# Editing a minibinder against a Paracoccus invasion associated locus B family protein

Target sequence: MRHVLISALFAVTLPLAVSAQEAPDTSTPSLTASTTATEVTNGQAFGDWTVRCEALGVNRTRCMLSQTITVRDSGALLADLLAFWTEDERQIMIAQAPVGVHLPSGFVLQAEGAPEEERMEFVWQACNGQICEAAALPEQADIDRLTAAERVLAGYRPSAGSEPTVFPISTDGLVEGLAALKPAAAAE

Starting binder, 65 residues: MKWEEPKSPGAYERMDAYKRAVATELIEHYKRERGLSDEEAERLAREQMAGMGFLELLSALEAAR

This is the structural model for those sequences.
């Protein structure tokens, strides 16, 4: 008796149509995650770095600092830089550049005037039809040296046999942004 | 700034060590979750990781934990 109502109201309309319309598209699971873990939000700026968050699965979000560098006149991509923490509190930096890069040359960040042994060297990991991705596993001292510098240059070779492309990047907001993203930041 | 090829083999060695550690965790995950033998899990981990970018590799590691 009490569950006879199930057949009249339940079977036809609720399971498929309503669920699809109200599904994750309207929800903001990232807001729930932001409330419990850190106070950063997608699109938040830390100096010249912008927070970009992506869903990793159920109740898991990866937020990264992002800086996009383009050629001024054409808007063509020079590089995207990403900086973030793994769940086990390792700092990662990613560089993304147009496909065709000379892999043995790597991607480099170096404080202008600093000795070569202090530069941050990235290793190219993978390319698809449009973008190549390089990663670095910096220690905190490596990041601190770059952020203490007056000017930081990035460089890579866009193709085998090409001259290196060299361009400035900003570390303004990098330390503050990484501190805000750190999984343990809520403890302070 | 000198834009020579990276002269520090340490970057490649550090990355290789990290990827080996990731592979070890994926192998244990596949053995646990899929009941695979050592050899089967090692082959699967190698095949999966070979096509991954670094962000995909991190996502796979985190899902395995």
């Amino acid at each position: 008796m009490r569950h006879v109502l199930i057949s009249a109201l339940f079977a036809v309309t609720l399971p498929l149509a309503v669920s699809a319309q109200e599904a994750p598209d309207t929800s903001t699971p990232s807001l729930t995650a932001s409330t419990t873990a850190t106070e950063v939000t997608n699109g938040q700026a830390f100096g010249d770095w912008t927070v970009r968050c992506e869903a990793l699965g159920v109740n898991r979000t990866r937020c990264m600092l992002s800086q996009t560098i383009t050629v001024r006149d054409s808007g063509a991509l020079l590089a995207d830089l990403l900086a973030f923490w793994t769940e086990d509190e390792r700092q990662i930096m990613i560089a993304q550049a147009p496909v065709g890069v000379h892999l043995p040359s790597g991607f480099v960040l170096q404080a202008e005037g600093a000795p070569e042994e202090e530069r941050m060297e990235f290793v190219w990991q993978a390319c698809n039809g449009q973008i190549c991705e390089a990663a670095a596993l910096p220690e905190q001292a490596d990041i601190d040296r770059l952020t203490a510098a007056e000017r930081v240059l990035a460089g890579y070779r866009p193709s085998a046999g090409s001259e290196p492309t060299v361009f400035p990047i900003s570390t303004d907001g990098l330390v503050e942004g990484l501190a805000a993203l750190k999984p343990a930041a809520a403890a302070e | 700034m000198k834009w020579e090829e990276p002269k520090s083999p340490g970057a490649y060695e550090r990355m290789d060590a990290y990827k080996r550690a990731v592979a070890t965790e994926l192998i244990e995950h596949y053995k646990r979750e899929r009941g695979l033998s050592d050899e089967e899990a090692e082959r699967l981990a190698r095949e999966q990781m070979a096509g991954m970018g670094f962000l995909e590799l991190l996502s796979a590691l985190e899902a395995a934990r």

All structures and outcomes here are model predictions, and none has been tested experimentally.

## Step 1: A11->I and F54->Y

Relative to the starting design, A11->I with F54->Y makes a much poorer predicted binder. The binder's A11 only grazes the target's E121 and V123, while F54, in helix 3, rests against target I92, I94, Q125 and A135. A hydroxyl may suit that mostly nonpolar site badly, but the variant has no reliable pose to check. The starting design stays.

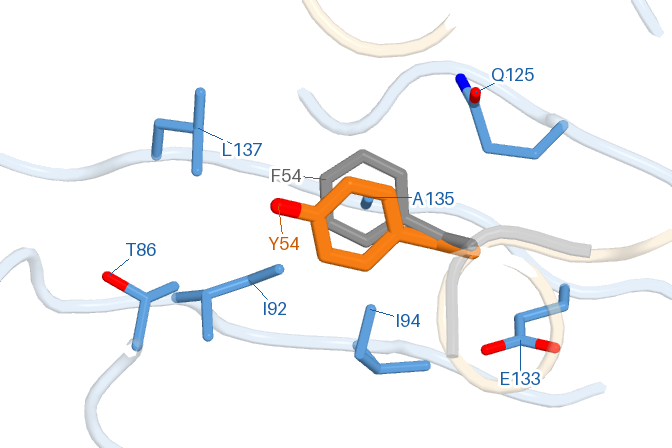
F54->Y near target I92, I94, Q125 and A135, with the old side chain gray, the new one orange and target residues blue. Only one of the repeated predictions is pictured each time, with dashes for its possible hydrogen bonds; the description keeps to bonds found in a majority of the models.

## Step 2: K2->F, K19->R and Y30->R

It seems that K2->F, K19->R and Y30->R together favor predicted binding. In the binder's N-terminal loop, K2 makes only a backbone hydrogen bond to target R119. F2 instead lies across target V108, Q110, G155, P164 and V166, a largely hydrophobic patch suited to an aromatic ring.

In helix 1, R19 loses the lysine's hydrogen bond to target Q125, and position 30 has no lasting contact either way. Binder M15 and L55 also gain contacts, while M1 and F54 lose some. The ring is a plausible source of the gain, though it is not tested alone. All three edits carry forward.

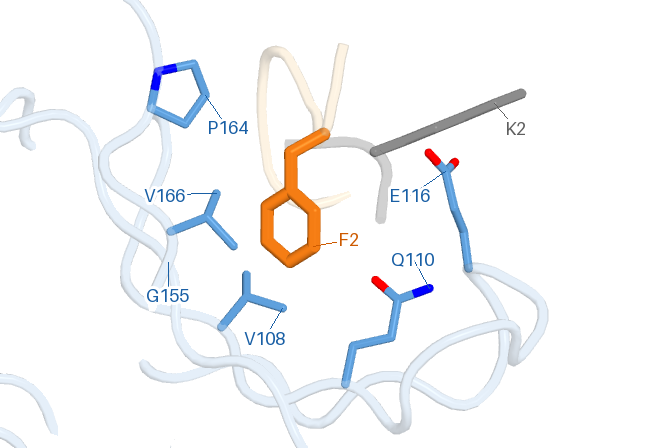
K2->F beside target V108, Q110, G155, P164 and V166.

## Step 3: Y12->F, R14->H and L58->R

The Y12->F, R14->H, L58->R variant shows far poorer predicted binding and is dropped. In the best design so far, Y12 leans on target V123, R14 skims L137, and L58 sits against F84 and T86. Putting a charge in that last, nonpolar contact could be costly, though no dependable pose emerges to confirm it.

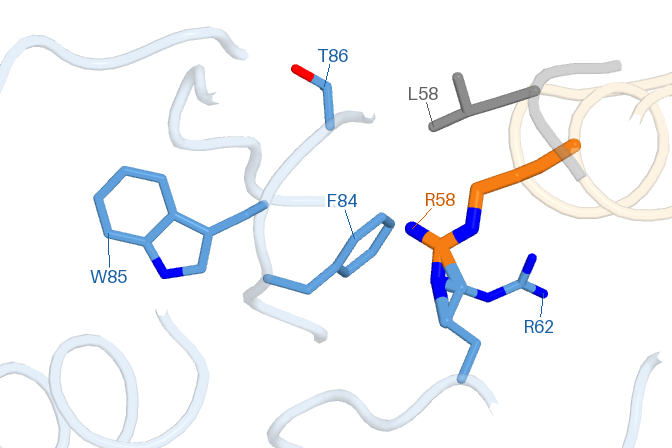
L58->R near target R62, F84 and T86.

## Step 4: R14->F, Y18->R and S59->T

Relative to the best design so far, R14->F, Y18->R and S59->T make a much weaker predicted binder. Binder Y18 covers target R90, I92 and L137. Arginine keeps L137 but loses I92 and brings a positive charge close to R90, so repulsion may contribute. F14 settles against target L137, and T59 retains the hydrogen bond to target R62, yet the set is discarded.

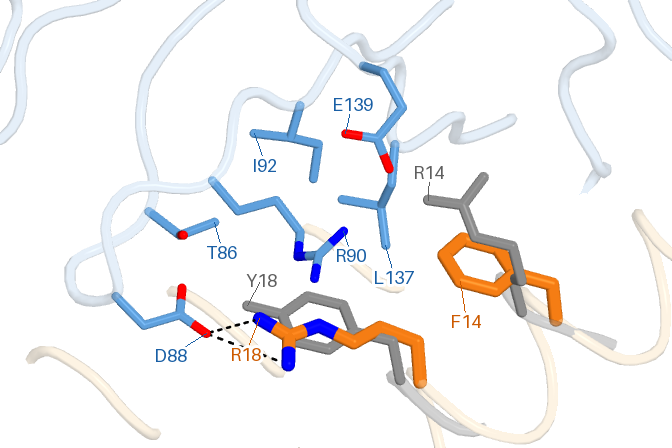
Y18->R and R14->F near target R90, I92 and L137.

## Step 5: R19->Y, G53->H and E62->Y

R19->Y, G53->H and E62->Y together appear highly unfavorable to predicted binding, and are not kept. Binder R19 and G53 touch the target only lightly, but E62 forms a salt bridge with target R62 and hydrogen bonds with R60 and E87. Tyrosine cannot supply that charge, and histidine may crowd the glycine's loop. With no credible pose, both ideas remain conjecture.

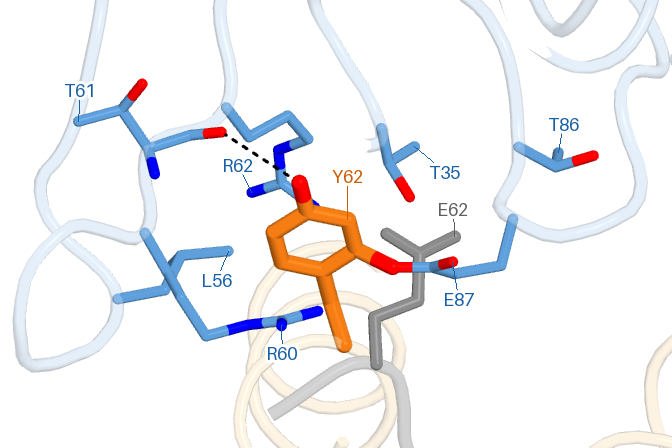
E62->Y near target R60, R62 and E87.

## Step 6: E5->D and M15->W

The E5->D, M15->W variant shows much poorer modelled binding and is set aside. The shorter D5 loses the glutamate's contact with target P104. W15 keeps the methionine's target partners V123, Q125, A135 and L137, adding A136 and a hydrogen bond to Q125. The contacts do not explain so large a decline, although a rigid indole may fit less comfortably than flexible methionine.

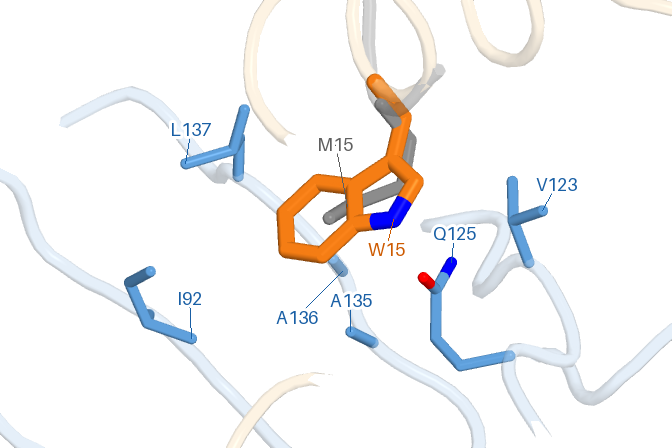
M15->W among target V123, Q125, A135, A136 and L137.

## Step 7: P6->K and E62->K

Against the best design so far, P6->K with E62->K makes a far poorer predicted binder. The loop proline rests on target S105 and E121, whereas K6 pairs with E116 and approaches the like-charged R119. K62 trades a salt bridge with target R62 for one with E87, which binder R65 then loses. The new ion pairs may not repay the lost ones or the proline's rigidity. Neither edit is retained.

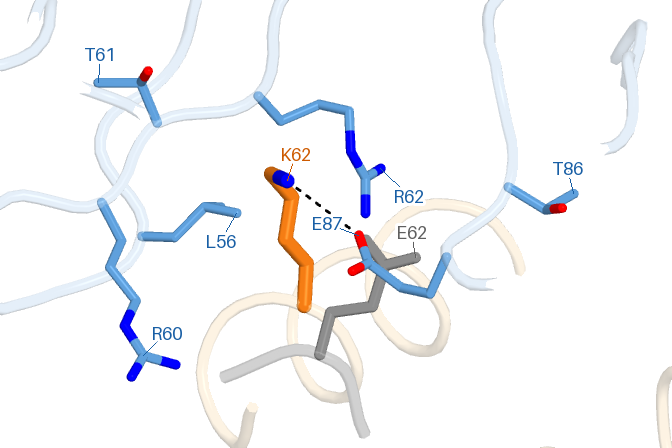
E62->K near target L56, R60, R62 and E87.

## Step 8: W3->K, P6->Q and R14->F

It seems that W3->K, P6->Q and R14->F, taken together, are strongly unfavorable to predicted binding. Binder W3 lies against target P164 and makes a backbone hydrogen bond to R157. Replacing both it and P6 with flexible polar residues may loosen the N-terminal loop, but the variant cannot be placed reliably on the target. The best design so far stands.

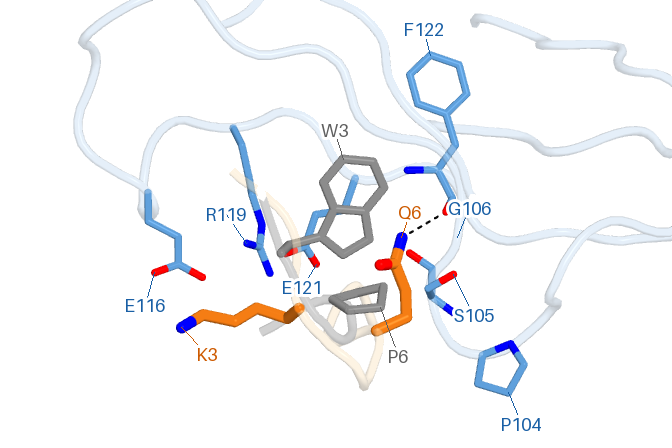
P6->Q and W3->K, with target P104, S105, R119 and E121.

## Step 9: Y12->F and L58->M

The Y12->F, L58->M variant shows far weaker predicted binding and is dropped. F12 still meets target V123, and M58 keeps F84 and T86 while adding R62. Elsewhere some contacts form, but binder F2 loses target V108 and G155, and Y18 loses R90. These shifts offer no clear reason why such conservative edits cost so much.

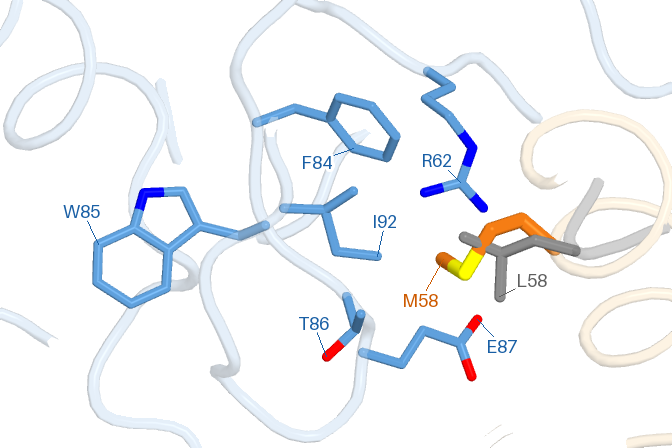
L58->M near target R62, F84 and T86.

## Step 10: F2->Y and Y18->D

Compared with the best design so far, F2->Y and Y18->D make a much poorer predicted binder. Y2 leaves the hydrophobic patch and only brushes target R119. D18 gains a salt bridge with target R90 but loses I92. Since both charges tried at position 18 accompany large declines, nonpolar coverage may matter more there than charge pairing. The pair is discarded.

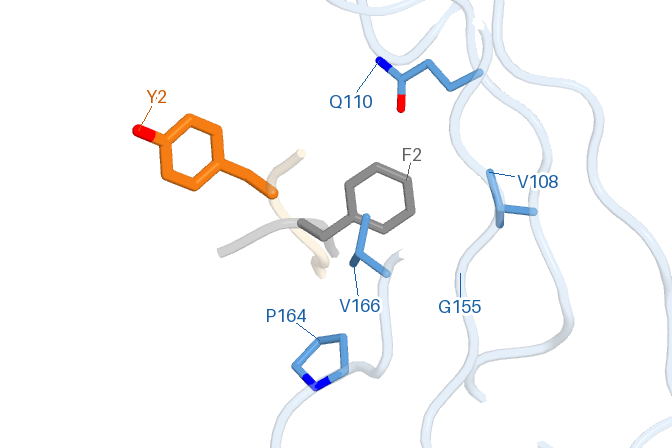
F2->Y near target V108, G155, P164 and V166.

## Step 11: P6->V, G53->F and F54->Y

P6->V, G53->F and F54->Y together look very unfavorable to predicted binding, and none carries forward. The set removes the loop proline, adds a ring where glycine skirts target A126 and E133, and again places a hydroxyl near target I92. Crowding at the start of helix 3 is possible, but there is no trustworthy pose.

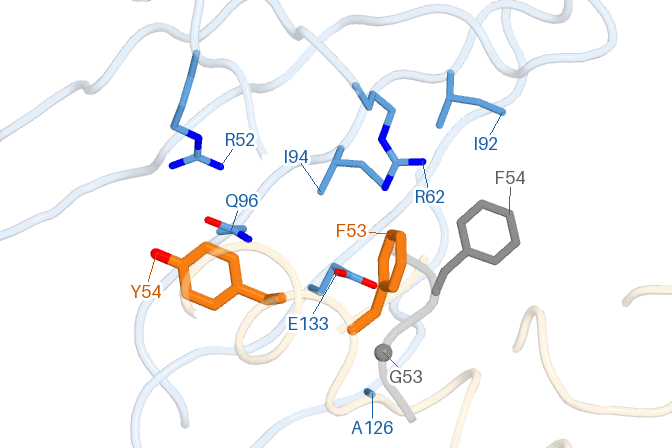
F54->Y and G53->F, with the variant laid onto the earlier design's pose, near target I92, I94, A126 and E133.

## Step 12: F2->H and E62->H

The F2->H, E62->H variant shows much poorer computed binding and is not kept. H2 abandons the hydrophobic patch for a backbone hydrogen bond to target R119, much as the original lysine did. H62 touches target L56 and R60 and hydrogen bonds to E87, but lacks the salt bridge to R62. Either loss could contribute.

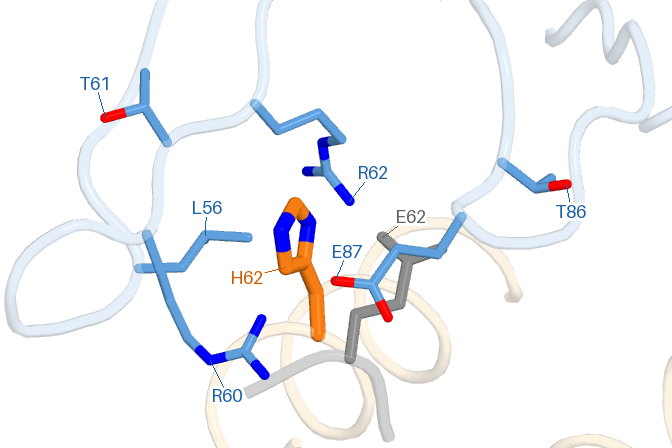
E62->H near target L56, R60, R62 and E87.

## Step 13: F2->T, Y12->W and Y18->I

Relative to the best design so far, F2->T, Y12->W and Y18->I make a far weaker predicted binder. Threonine is probably too small to span the target patch around V108 and V166, and the other edits reshape the side chains facing target V123 and L137. No convincing pose is found to separate these effects, and the set is dropped.

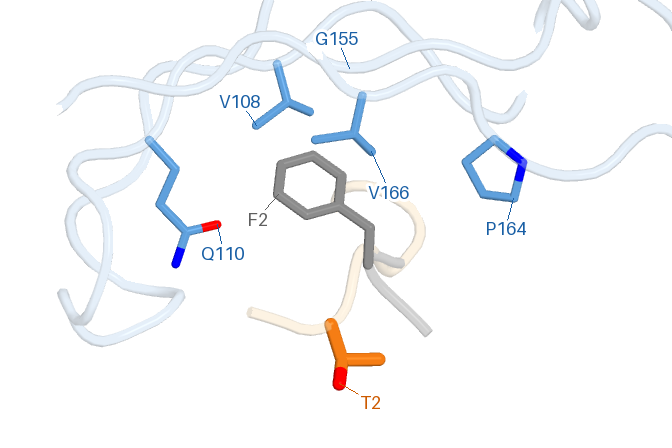
F2->T near target V108, G155, P164 and V166.

## Step 14: Y12->G and L55->E

It seems that Y12->G with L55->E is strongly unfavorable to predicted binding. Glycine removes the ring against target V123 and may destabilize helix 1. Glutamate puts a charge where leucine meets target M64 and F84, close to the acidic E133. The variant's placement is too uncertain to confirm either cost, and it is set aside.

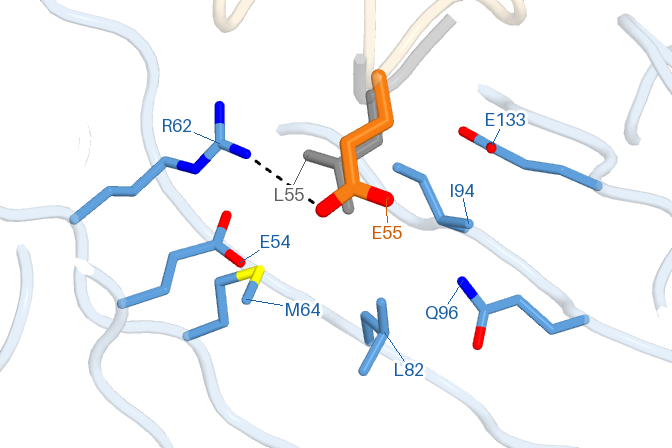
L55->E near target M64, L82, I94 and E133.

## Step 15: K7->T and F54->L

The K7->T, F54->L variant shows better predicted binding. Binder K7 makes one backbone hydrogen bond to target E121. T7 hydrogen bonds to the backbones of target P104 and G106 and rests against E121, which binder A11 now also contacts. Threonine's short hydroxyl side chain may help pin the loop there.

L54 keeps target Q125 and A135 but gives up I92 and the backbone bond to E133, so the ring appears dispensable in this context. Neither edit is isolated, and both carry forward.

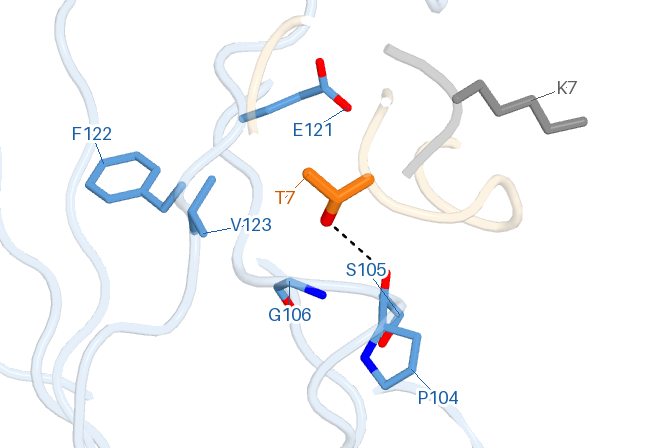
K7->T near target P104, G106 and E121, with the old binder laid onto the new pose.

## The resulting design

The best design overall combines K2->F, K7->T, K19->R, Y30->R and F54->L. It is predicted to bind far better than the start, with a confidently modelled interface.

Final sequence: MFWEEPTSPGAYERMDAYRRAVATELIEHRKRERGLSDEEAERLAREQMAGMGLLELLSALEAAR

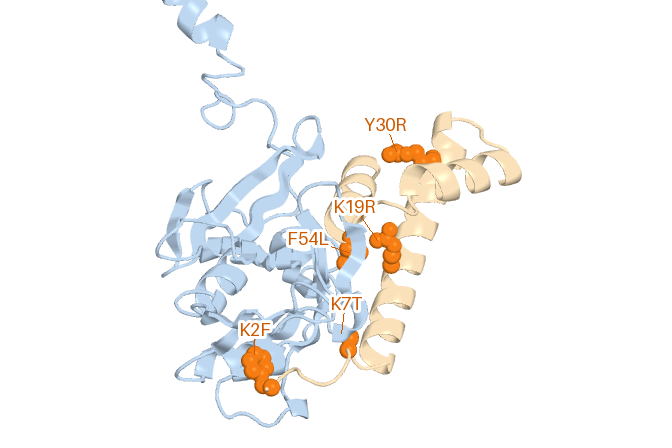
The final complex, with the target pale blue, the binder pale orange and side chains that differ from the start as orange spheres.

## What this target wants

The predictions favor an N-terminal loop with nonpolar rings and a short hydrogen-bonding residue. In the final model, binder F2 meets target L153 and V166, W3 covers V108, G155, P164 and V166, and T7 bonds to the backbones of P104 and G106.

Along the helices, they favor uncharged packing: binder Y12 on target V123, M15 on V123, Q125 and A135–L137, Y18 on R90, I92 and L137, L54 on Q125 and A135, and L55 and L58 on F84. Polar contacts line the edges, with binder R19 bonding to target Q125, S59 to R62, E62 to R60 and E87, and R65 to E87 and D88.

The predictions disfavor polar residues at binder position 2, charges at 18, 55 or 58, rings at 53, tyrosine at 54, and replacing P6, Y12 or E62. Every variant carries several edits, so these cautions apply to combinations and remain provisional for any single position.